# Fitting a minibinder to an arginine-rich site on a Menderavirus protein

The chemical problem at this site was that charged and greasy groups lay side by side. The target, a cytidyltransferase-like domain-containing protein from Menderavirus, presented several arginines interspersed with aliphatic side chains, a tyrosine and loop backbone. Covering a surface like that means displacing water without leaving polar groups unpaired.

Target sequence: MNILFPGRFQPIHKGHIHTFNELSKKGKVHIAVIRGAVTSRNLKLNPFSEDQQLDLIQDALPDVEPIIFANGYLPDILEWYKNHGIKIDAIACGSDRINTYAAQLARGGVSDVVIYPVKRLGSATEVRRHLAEDNRLLFQASMPESLHGWYKILKRTVDESDGNIE

Starting minibinder, 85 residues: QRYDYADLSPEEKAQVLEMARRMLAAGGGVVPNLSEDERRHERIARALVREYLPEGAGDEPTLEQLKKGLARLIADPEFDEDDDQ

Predicted complex (target, then binder):
């Protein structure tokens, strides 16, 4: 069973890791990093570069090969995996997004993929706030141990996106 | 005319996305009877959709290419909120 786990991951955090681990009990989990061509230009919400996002995910989940997508249109993502020999059977989805994902699948004529509800855990917005506020302890509380060493680099990136670099 | 989605107010974002949905419902074609404000939202949506057109789309995209681009544009902000999925 192949499970798609899409998200912005700006950045990946403990909540995402927990969800990944729970999904991994059900099947092989594929991480799709959404970097929308228009929406990713908002550096307040998307301060971390493509390379940083991939490095963070691989440091936290060394067995995963995350793939970056230029849009969050799920039928296109599913087609990409199909063209690479991977049939996605389920998509992990926060319970507040079930109707949204279902509408995308219906629009794309996709009927053979199950939406798998997951509990929302943690907040990447809060992680970015901890970095902006120079709160290492709360950053560490939100992030797996493997990512604690990223604090200074990620804080610098957040400060640059706010124009606060000195 | 370059439009930066991030510079739009929340109300403008909602109006542009609603116009994109109306354009998609119209098969990627012309939406009739637009007010002056709605024509502005249509121009913004058409500019933004350029970033989501399928590979190989030229300066004059087909209706099918526009439908795909609109579907992509509509979907992208659905990941824009708090980063929990």
């Amino acid at each position: 069973m192949n499970i798609l786990f899409p998200g912005r991951f700006q950045p990946i955090h403990k909540g995402h890791i927990h969800t990944f681990n729970e999904l991994s009990k059900k099947g092989k989990v594929h991480i799709a990093v959404i970097r929308g061509a228009v929406t990713s230009r908002n550096l307040k919400l998307n301060p971390f570069s493509e390379d940083q996002q991939l490095d963070l995910i691989q440091d936290a989940l060394p067995d995963v090969e995350p793939i970056i997508f230029a849009n969050g249109y799920l039928p296109d993502i599913l087609e990409w995996y199909k063209n690479h020999g991977i049939k996605i059977d389920a998509i992990a989805c926060g319970s507040d997004r079930i109707n949204t994902y279902a509408a995308q699948l219906a629009r794309g004529g996709v009927s053979d993929v199950v939406i798998y509800p997951v509990k929302r855990l943690g907040s990447a917005t809060e992680v970015r706030r901890h970095l902006a506020e120079d709160n290492r302890l709360l950053f560490q509380a939100s992030m797996p141990e493997s990512l604690h060493g990223w604090y200074k680099i990620l804080k610098r990136t957040v400060d640059e996106s706010d124009g606060n670099i000195e | 005319q370059r439009y930066d989605y991030a510079d739009l107010s929340p109300e403008e974002k909602a109006q542009v996305l609603e116009m994109a949905r109306r354009m998609l419902a119209a098969g990627g074609g012309v939406v009739p009877n637009l007010s002056e404000d709605e024509r502005r939202h249509e121009r913004i949506a058409r500019a933004l959709v350029r970033e989501y057109l399928p590979e190989g789309a030229g300066d004059e995209p087909t209706l099918e290419q526009l439908k795909k681009g609109l579907a992509r544009l509509i979907a992208d902000p659905e990941f824009d909120e708090d980063d929990d999925q």

All structures and outcomes here were computed, so treat them as plausible predictions that no experiment has checked.

The starting binder met the target mainly through helix 2, helix 3 and an acidic tail. Each mutant was made from, and compared with, the best design so far, which I call the template. Mutations always refer to the binder.

## 1. L48→I/F79→P

L48→I/F79→P vs. the template: predicted to bind more weakly. In helix 2, isoleucine lay against target V38 just as leucine had. In helix 3, F79 had nestled among target P6, I34, G72 and Y101, with a backbone hydrogen bond to target R8, whereas proline reached only target L45. Binder Y5, A6 and L24 also lost contacts.

Proline lacks both a large side chain and a backbone NH, so it was the likelier culprit, though neither mutation was tried alone. Both were dropped.

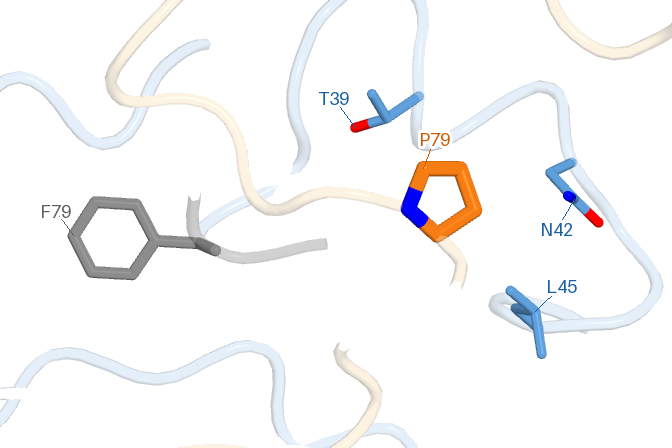
F79→P near target T39, N42 and L45, with the old binder laid onto the new pose, the old side chain gray, the new one orange and target residues blue. These views use one predicted model apiece and draw its polar contacts as dashes; the description keeps to bonds found in a majority of the models.

## 2. E51→A/D83→N

Consider E51→A/D83→N, which greatly worsened predicted binding. In the template, E51 of helix 2 had touched target V38 and formed a salt bridge with target R41, while D83 in the tail had paired with target R8 and R128. The mutant could not be placed reliably, leaving no new contacts to inspect.

Both mutations removed a negative charge facing arginine, a plausible cause, but their shares could not be separated. The template stayed.

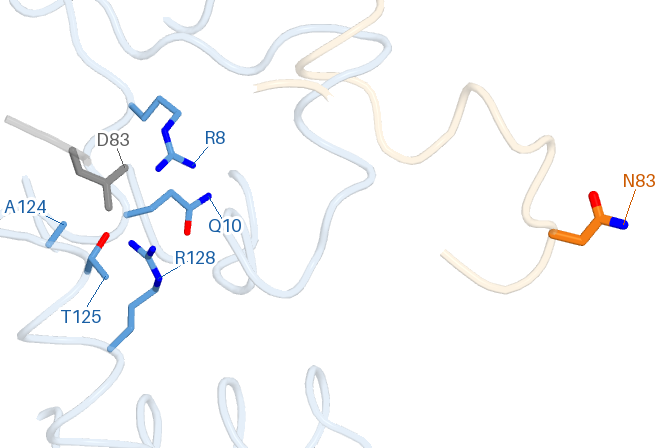
D83→N laid onto the earlier design's pose, near target R8, A124, T125 and R128.

## 3. R72→G/D76→L

The R72→G/D76→L mutant was expected to bind far less tightly than the template. Binder R72, in helix 3, had rested on target N71 and Y73 and formed a salt bridge with target D76. The binder's own D76, a turn along, had touched target G36 and hydrogen-bonded to target T39.

Again no trustworthy pose emerged. Glycine removes the side chain and tends to loosen a helix, and a leucine side chain cannot hydrogen-bond, so either could have done the damage. Neither was kept.

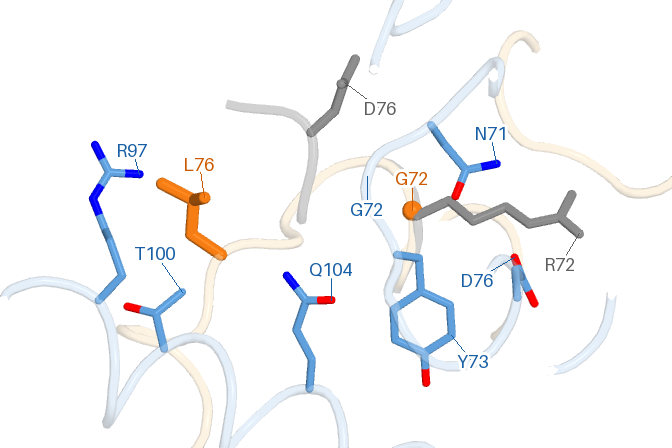
R72→G/D76→L laid onto the earlier design's pose, near target N71, G72, Y73, D76 and R97.

## 4. A71→L/P77→L

A71→L/P77→L vs. the template: much stronger predicted binding. Both positions lay in helix 3. A71 had contacted only target Y73, while leucine kept that contact and extended to target R107. Position 77 merely grazed target T39 before and after. Nearby, binder D76 gained a hydrogen bond to the backbone of target T39, and binder F79 gained packing against target G7 and a backbone hydrogen bond to target R97.

Longer reach at 71 may have helped, and so may removing a proline from the helix. Neither can be credited alone, and both entered the new template.

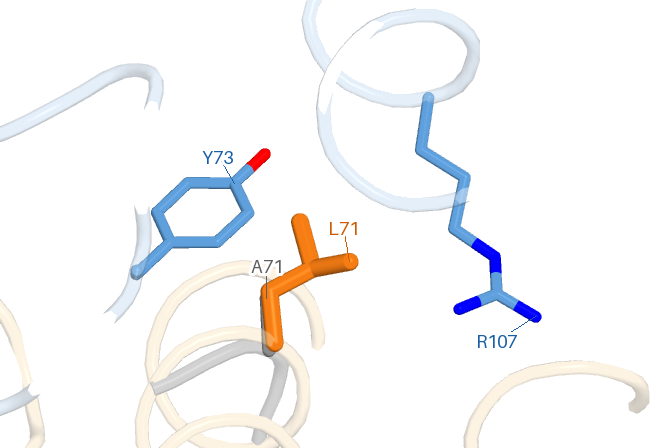
A71→L beside target Y73 and R107.

## 5. F79→L/D80→E

Consider F79→L/D80→E, which improved modelled binding. In helix 3, L79 retained the phenylalanine's packing against target R8 and I34 but gave up target G7 and R97. E80 stayed against target T39 and reached target L45, losing the aspartate's salt bridge with R8. Binder D76 switched from target G36 and T39 to target N71 and a hydrogen bond with the backbone of target G72.

This stretch may have seated better as a whole, although such mixed gains and losses do not clearly explain the result. Both mutations were carried forward.

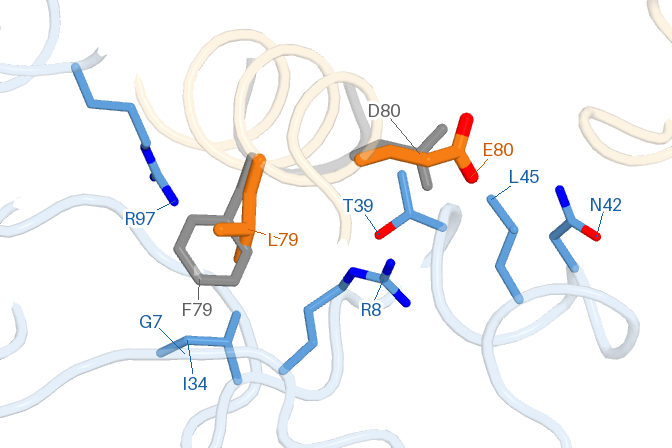
F79→L/D80→E among target G7, R8, I34, T39, L45 and R97.

## 6. E51→D/E81→A

The E51→D/E81→A mutant was predicted to bind about as well as the template. The shorter acid at 51 still touched target V38 and paired with target R41. Position 81, at the end of helix 3, had no stable partner as either residue.

Binder D76 picked up target T39, while binder D83 lost its bonds to target T125 and R128, suggesting those bonds were not essential. The template was unchanged.

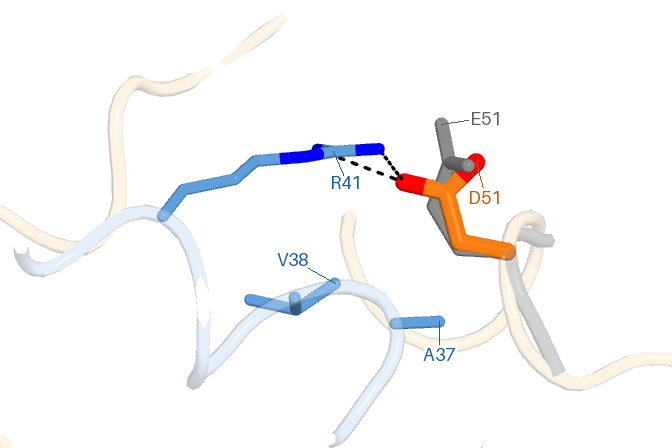
E51→D beside target A37, V38 and R41.

## 7. A75→E/Q85→L

A75→E/Q85→L vs. the template: weaker computed binding. In helix 3, E75 kept alanine's contact with target Y73 and added target G72, a salt bridge to target R97 and a hydrogen bond to target Q104. The terminal residue left target R120 to lie against target F5 and C93, with a backbone hydrogen bond to target H16.

Meanwhile, binder L24, E78 and D82 lost packing against target R107, T100 and R97, respectively. Those losses, or the cost of stripping water from E75, may have outweighed the attractive new contacts. Both mutations were discarded.

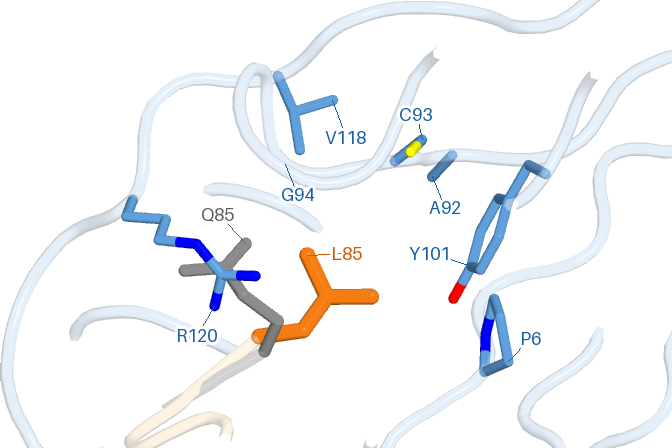
Q85→L near target P6, C93, Y101, V118 and R120.

## 8. K13→R/E51→D

Consider K13→R/E51→D, which left predicted binding about the same. Position 13, in helix 1, only brushed target N42 as lysine or arginine, and D51 preserved the contacts with target V38 and R41. Binder Y5 took over from binder A6 against target N42. Both swaps conserved charge, which probably explains the quiet result, and neither was adopted.

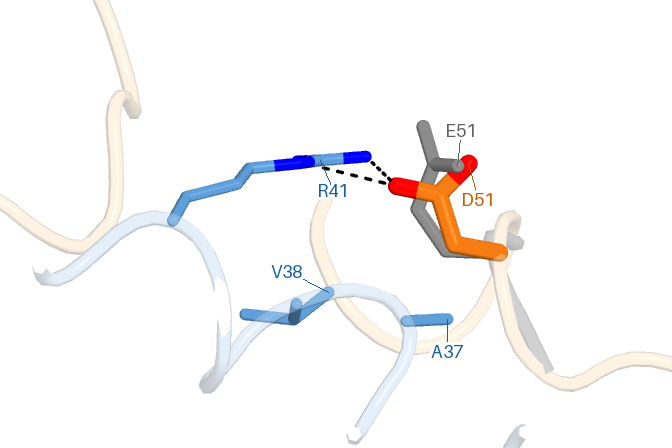
E51→D with target A37, V38 and R41.

## 9. R2→E/E51→D

The R2→E/E51→D mutant was expected to match the template's affinity. Position 2, in the N-terminal loop, made no lasting target contact with either charge, and D51 again held target V38 and R41. Extra negative charge apparently earned nothing without a partner, even against an arginine-rich site. The template stood.

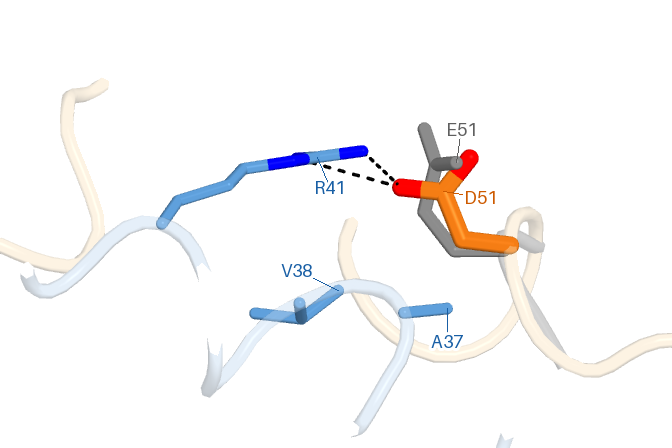
E51→D next to target A37, V38 and R41.

## 10. K13→R/L63→K

K13→R/L63→K vs. the template: equivalent in predicted binding. Residue 13 remained at the fringe of target N42, and residue 63 of helix 3 had no steady partner either way. Small shifts elsewhere, including a new backbone hydrogen bond from binder L79 to target R97 and lost packing between binder D84 and target S123, brought no net benefit. Neither mutation was retained.

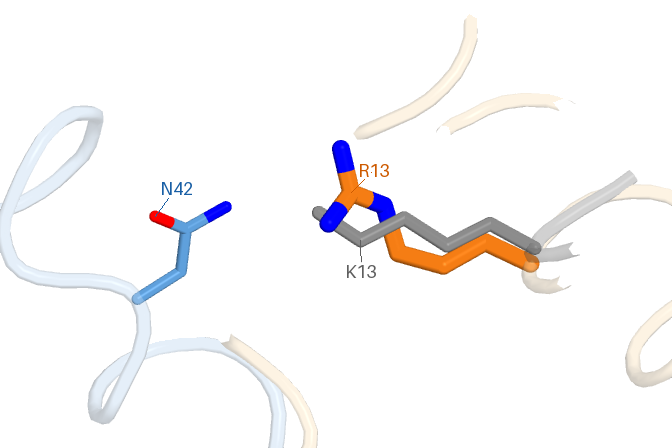
K13→R near target N42.

## 11. K13→R/E81→A

Consider K13→R/E81→A, which made little difference to computed binding. R13 skimmed target N42 as lysine had, and neither E81 nor A81 engaged the target consistently. Binder D76 gained target T39, and binder D84 made a backbone hydrogen bond to target H16. The mutated side chains seemed too peripheral to matter, and the template remained.

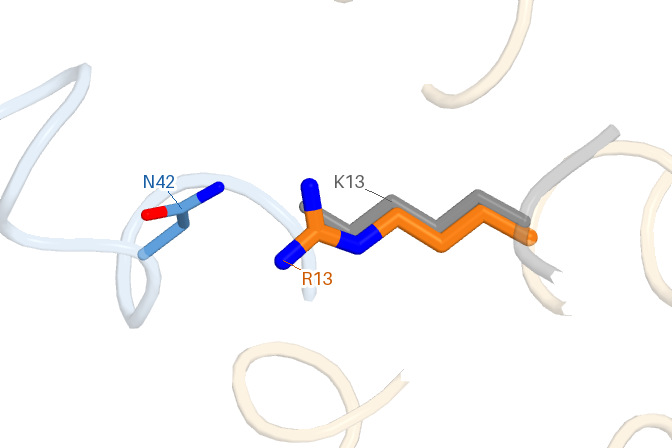
K13→R alongside target N42.

## 12. E51→D/K67→R

The E51→D/K67→R mutant was modelled as binding about as tightly as the template. D51 reproduced glutamate's contacts with target V38 and R41. In helix 3, K67 had lacked a stable partner, and arginine only just reached target R107, presumably too glancingly for packing or repulsion to count. The pair was not carried forward.

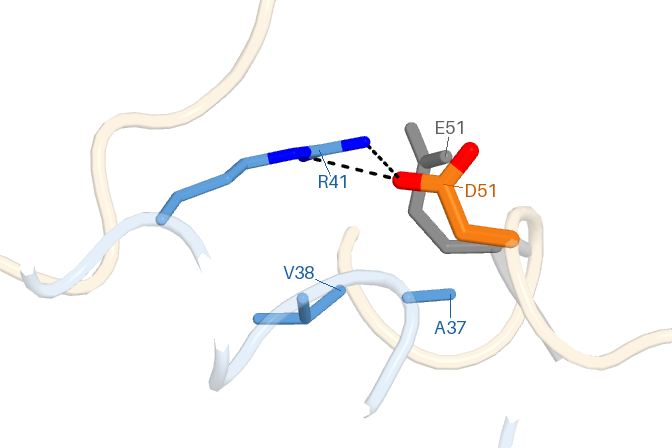
E51→D near target A37, V38 and R41.

## 13. A25→E/L71→D

A25→E/L71→D vs. the template: predicted to be equivalent. Position 25, in helix 1, found no regular partner before or after. L71 had leaned on target Y73 and R107, whereas aspartate both touched and hydrogen-bonded to the tyrosine and formed a salt bridge with the arginine.

Polar bonds apparently compensated for the lost hydrophobic surface, suggesting that engaging both residues mattered more than how it was done. The template kept A25 and L71.

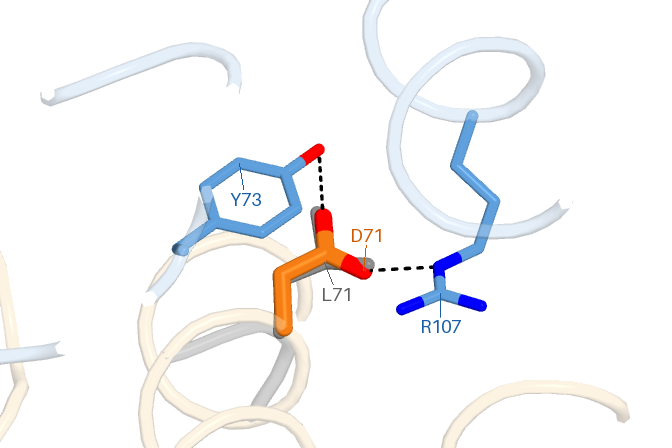
L71→D beside target Y73 and R107.

## 14. L71→F/L79→F

Consider L71→F/L79→F, which left modelled binding essentially alone. F71 covered target Y73 and R107, as leucine had. F79 kept target R8 and I34 and added target P6 and G7, and binder D76 regained target G36.

The extra aromatic bulk brought no evident advantage and was not kept. Since phenylalanine returned to 79 without a net penalty, I would not credit the gain in mutant 5 to leucine alone.

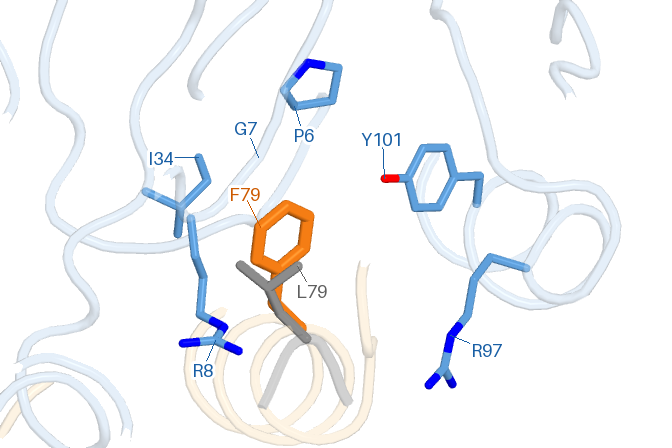
L79→F among target P6, G7, R8, I34, R97 and Y101.

## 15. D82→E/D84→M

The D82→E/D84→M mutant was expected to bind on a par with the template. In the tail, D82 had paired with target R97 and R120 while sitting near the like-charged target D96. E82 kept R97, lost R120, escaped D96 and hydrogen-bonded to target T100. M84 exchanged aspartate's hydrogen bond to target S123 for packing against target L45.

Binder D83 traded target T125 and R128 for target R97 and R120. The tail seemed able to choose among comparable partners, and the template was retained.

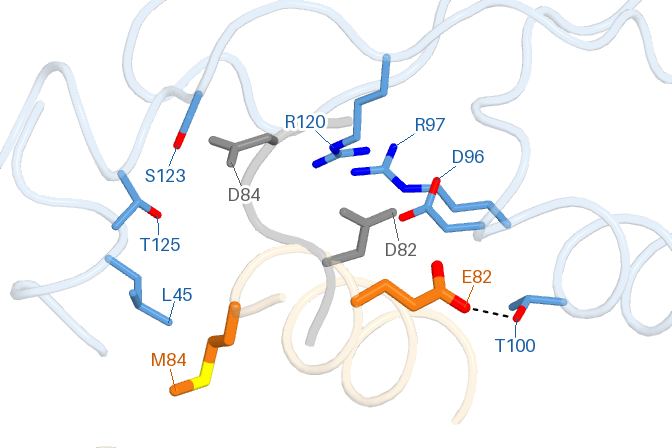
D82→E/D84→M among target L45, D96, R97, T100, R120 and S123.

## What this target wants

The best design overall was mutant 5, carrying A71→L/P77→L/F79→L/D80→E. It was predicted to bind far better than the start, with a confidently modelled interface.

Final sequence: QRYDYADLSPEEKAQVLEMARRMLAAGGGVVPNLSEDERRHERIARALVREYLPEGAGDEPTLEQLKKGLLRLIADLELEEDDDQ

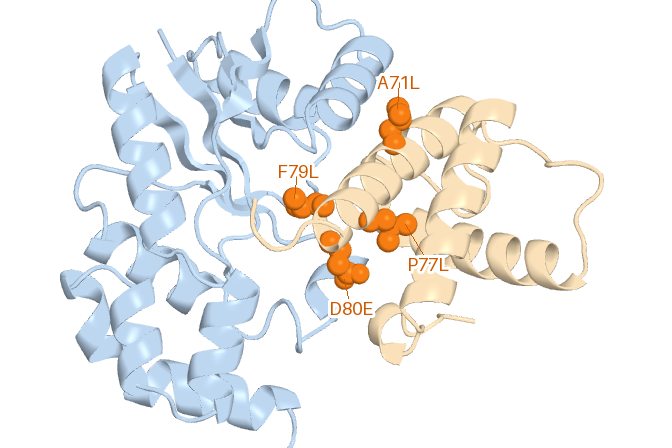
The whole final complex, with the target pale blue, the binder pale orange and side chains that differ from the start as orange spheres.

The predictions favored an interface carried by binder helix 3. Position 71 suited a side chain reaching both target Y73 and R107, with leucine, phenylalanine and aspartate all serving. Position 79 suited leucine or phenylalanine against target R8 and I34, with binder E80 beside target T39 and L45. Binder R72 paired with target D76, and binder D76 hydrogen-bonded to target backbone.

On helix 2, binder L48 and Y52 covered target V38, and either acid at 51 paired with target R41. The acidic tail, including D83, met the target's arginines in more than one arrangement, while binder positions 2, 13, 25, 63, 67 and 81 tolerated the substitutions tried.

With the caveat that mutations always came in pairs, the predictions argued against proline at 77 or 79, neutralizing 51 and 83 together, stripping the charged side chains from 72 and 76, and combining glutamate at 75 with leucine at 85.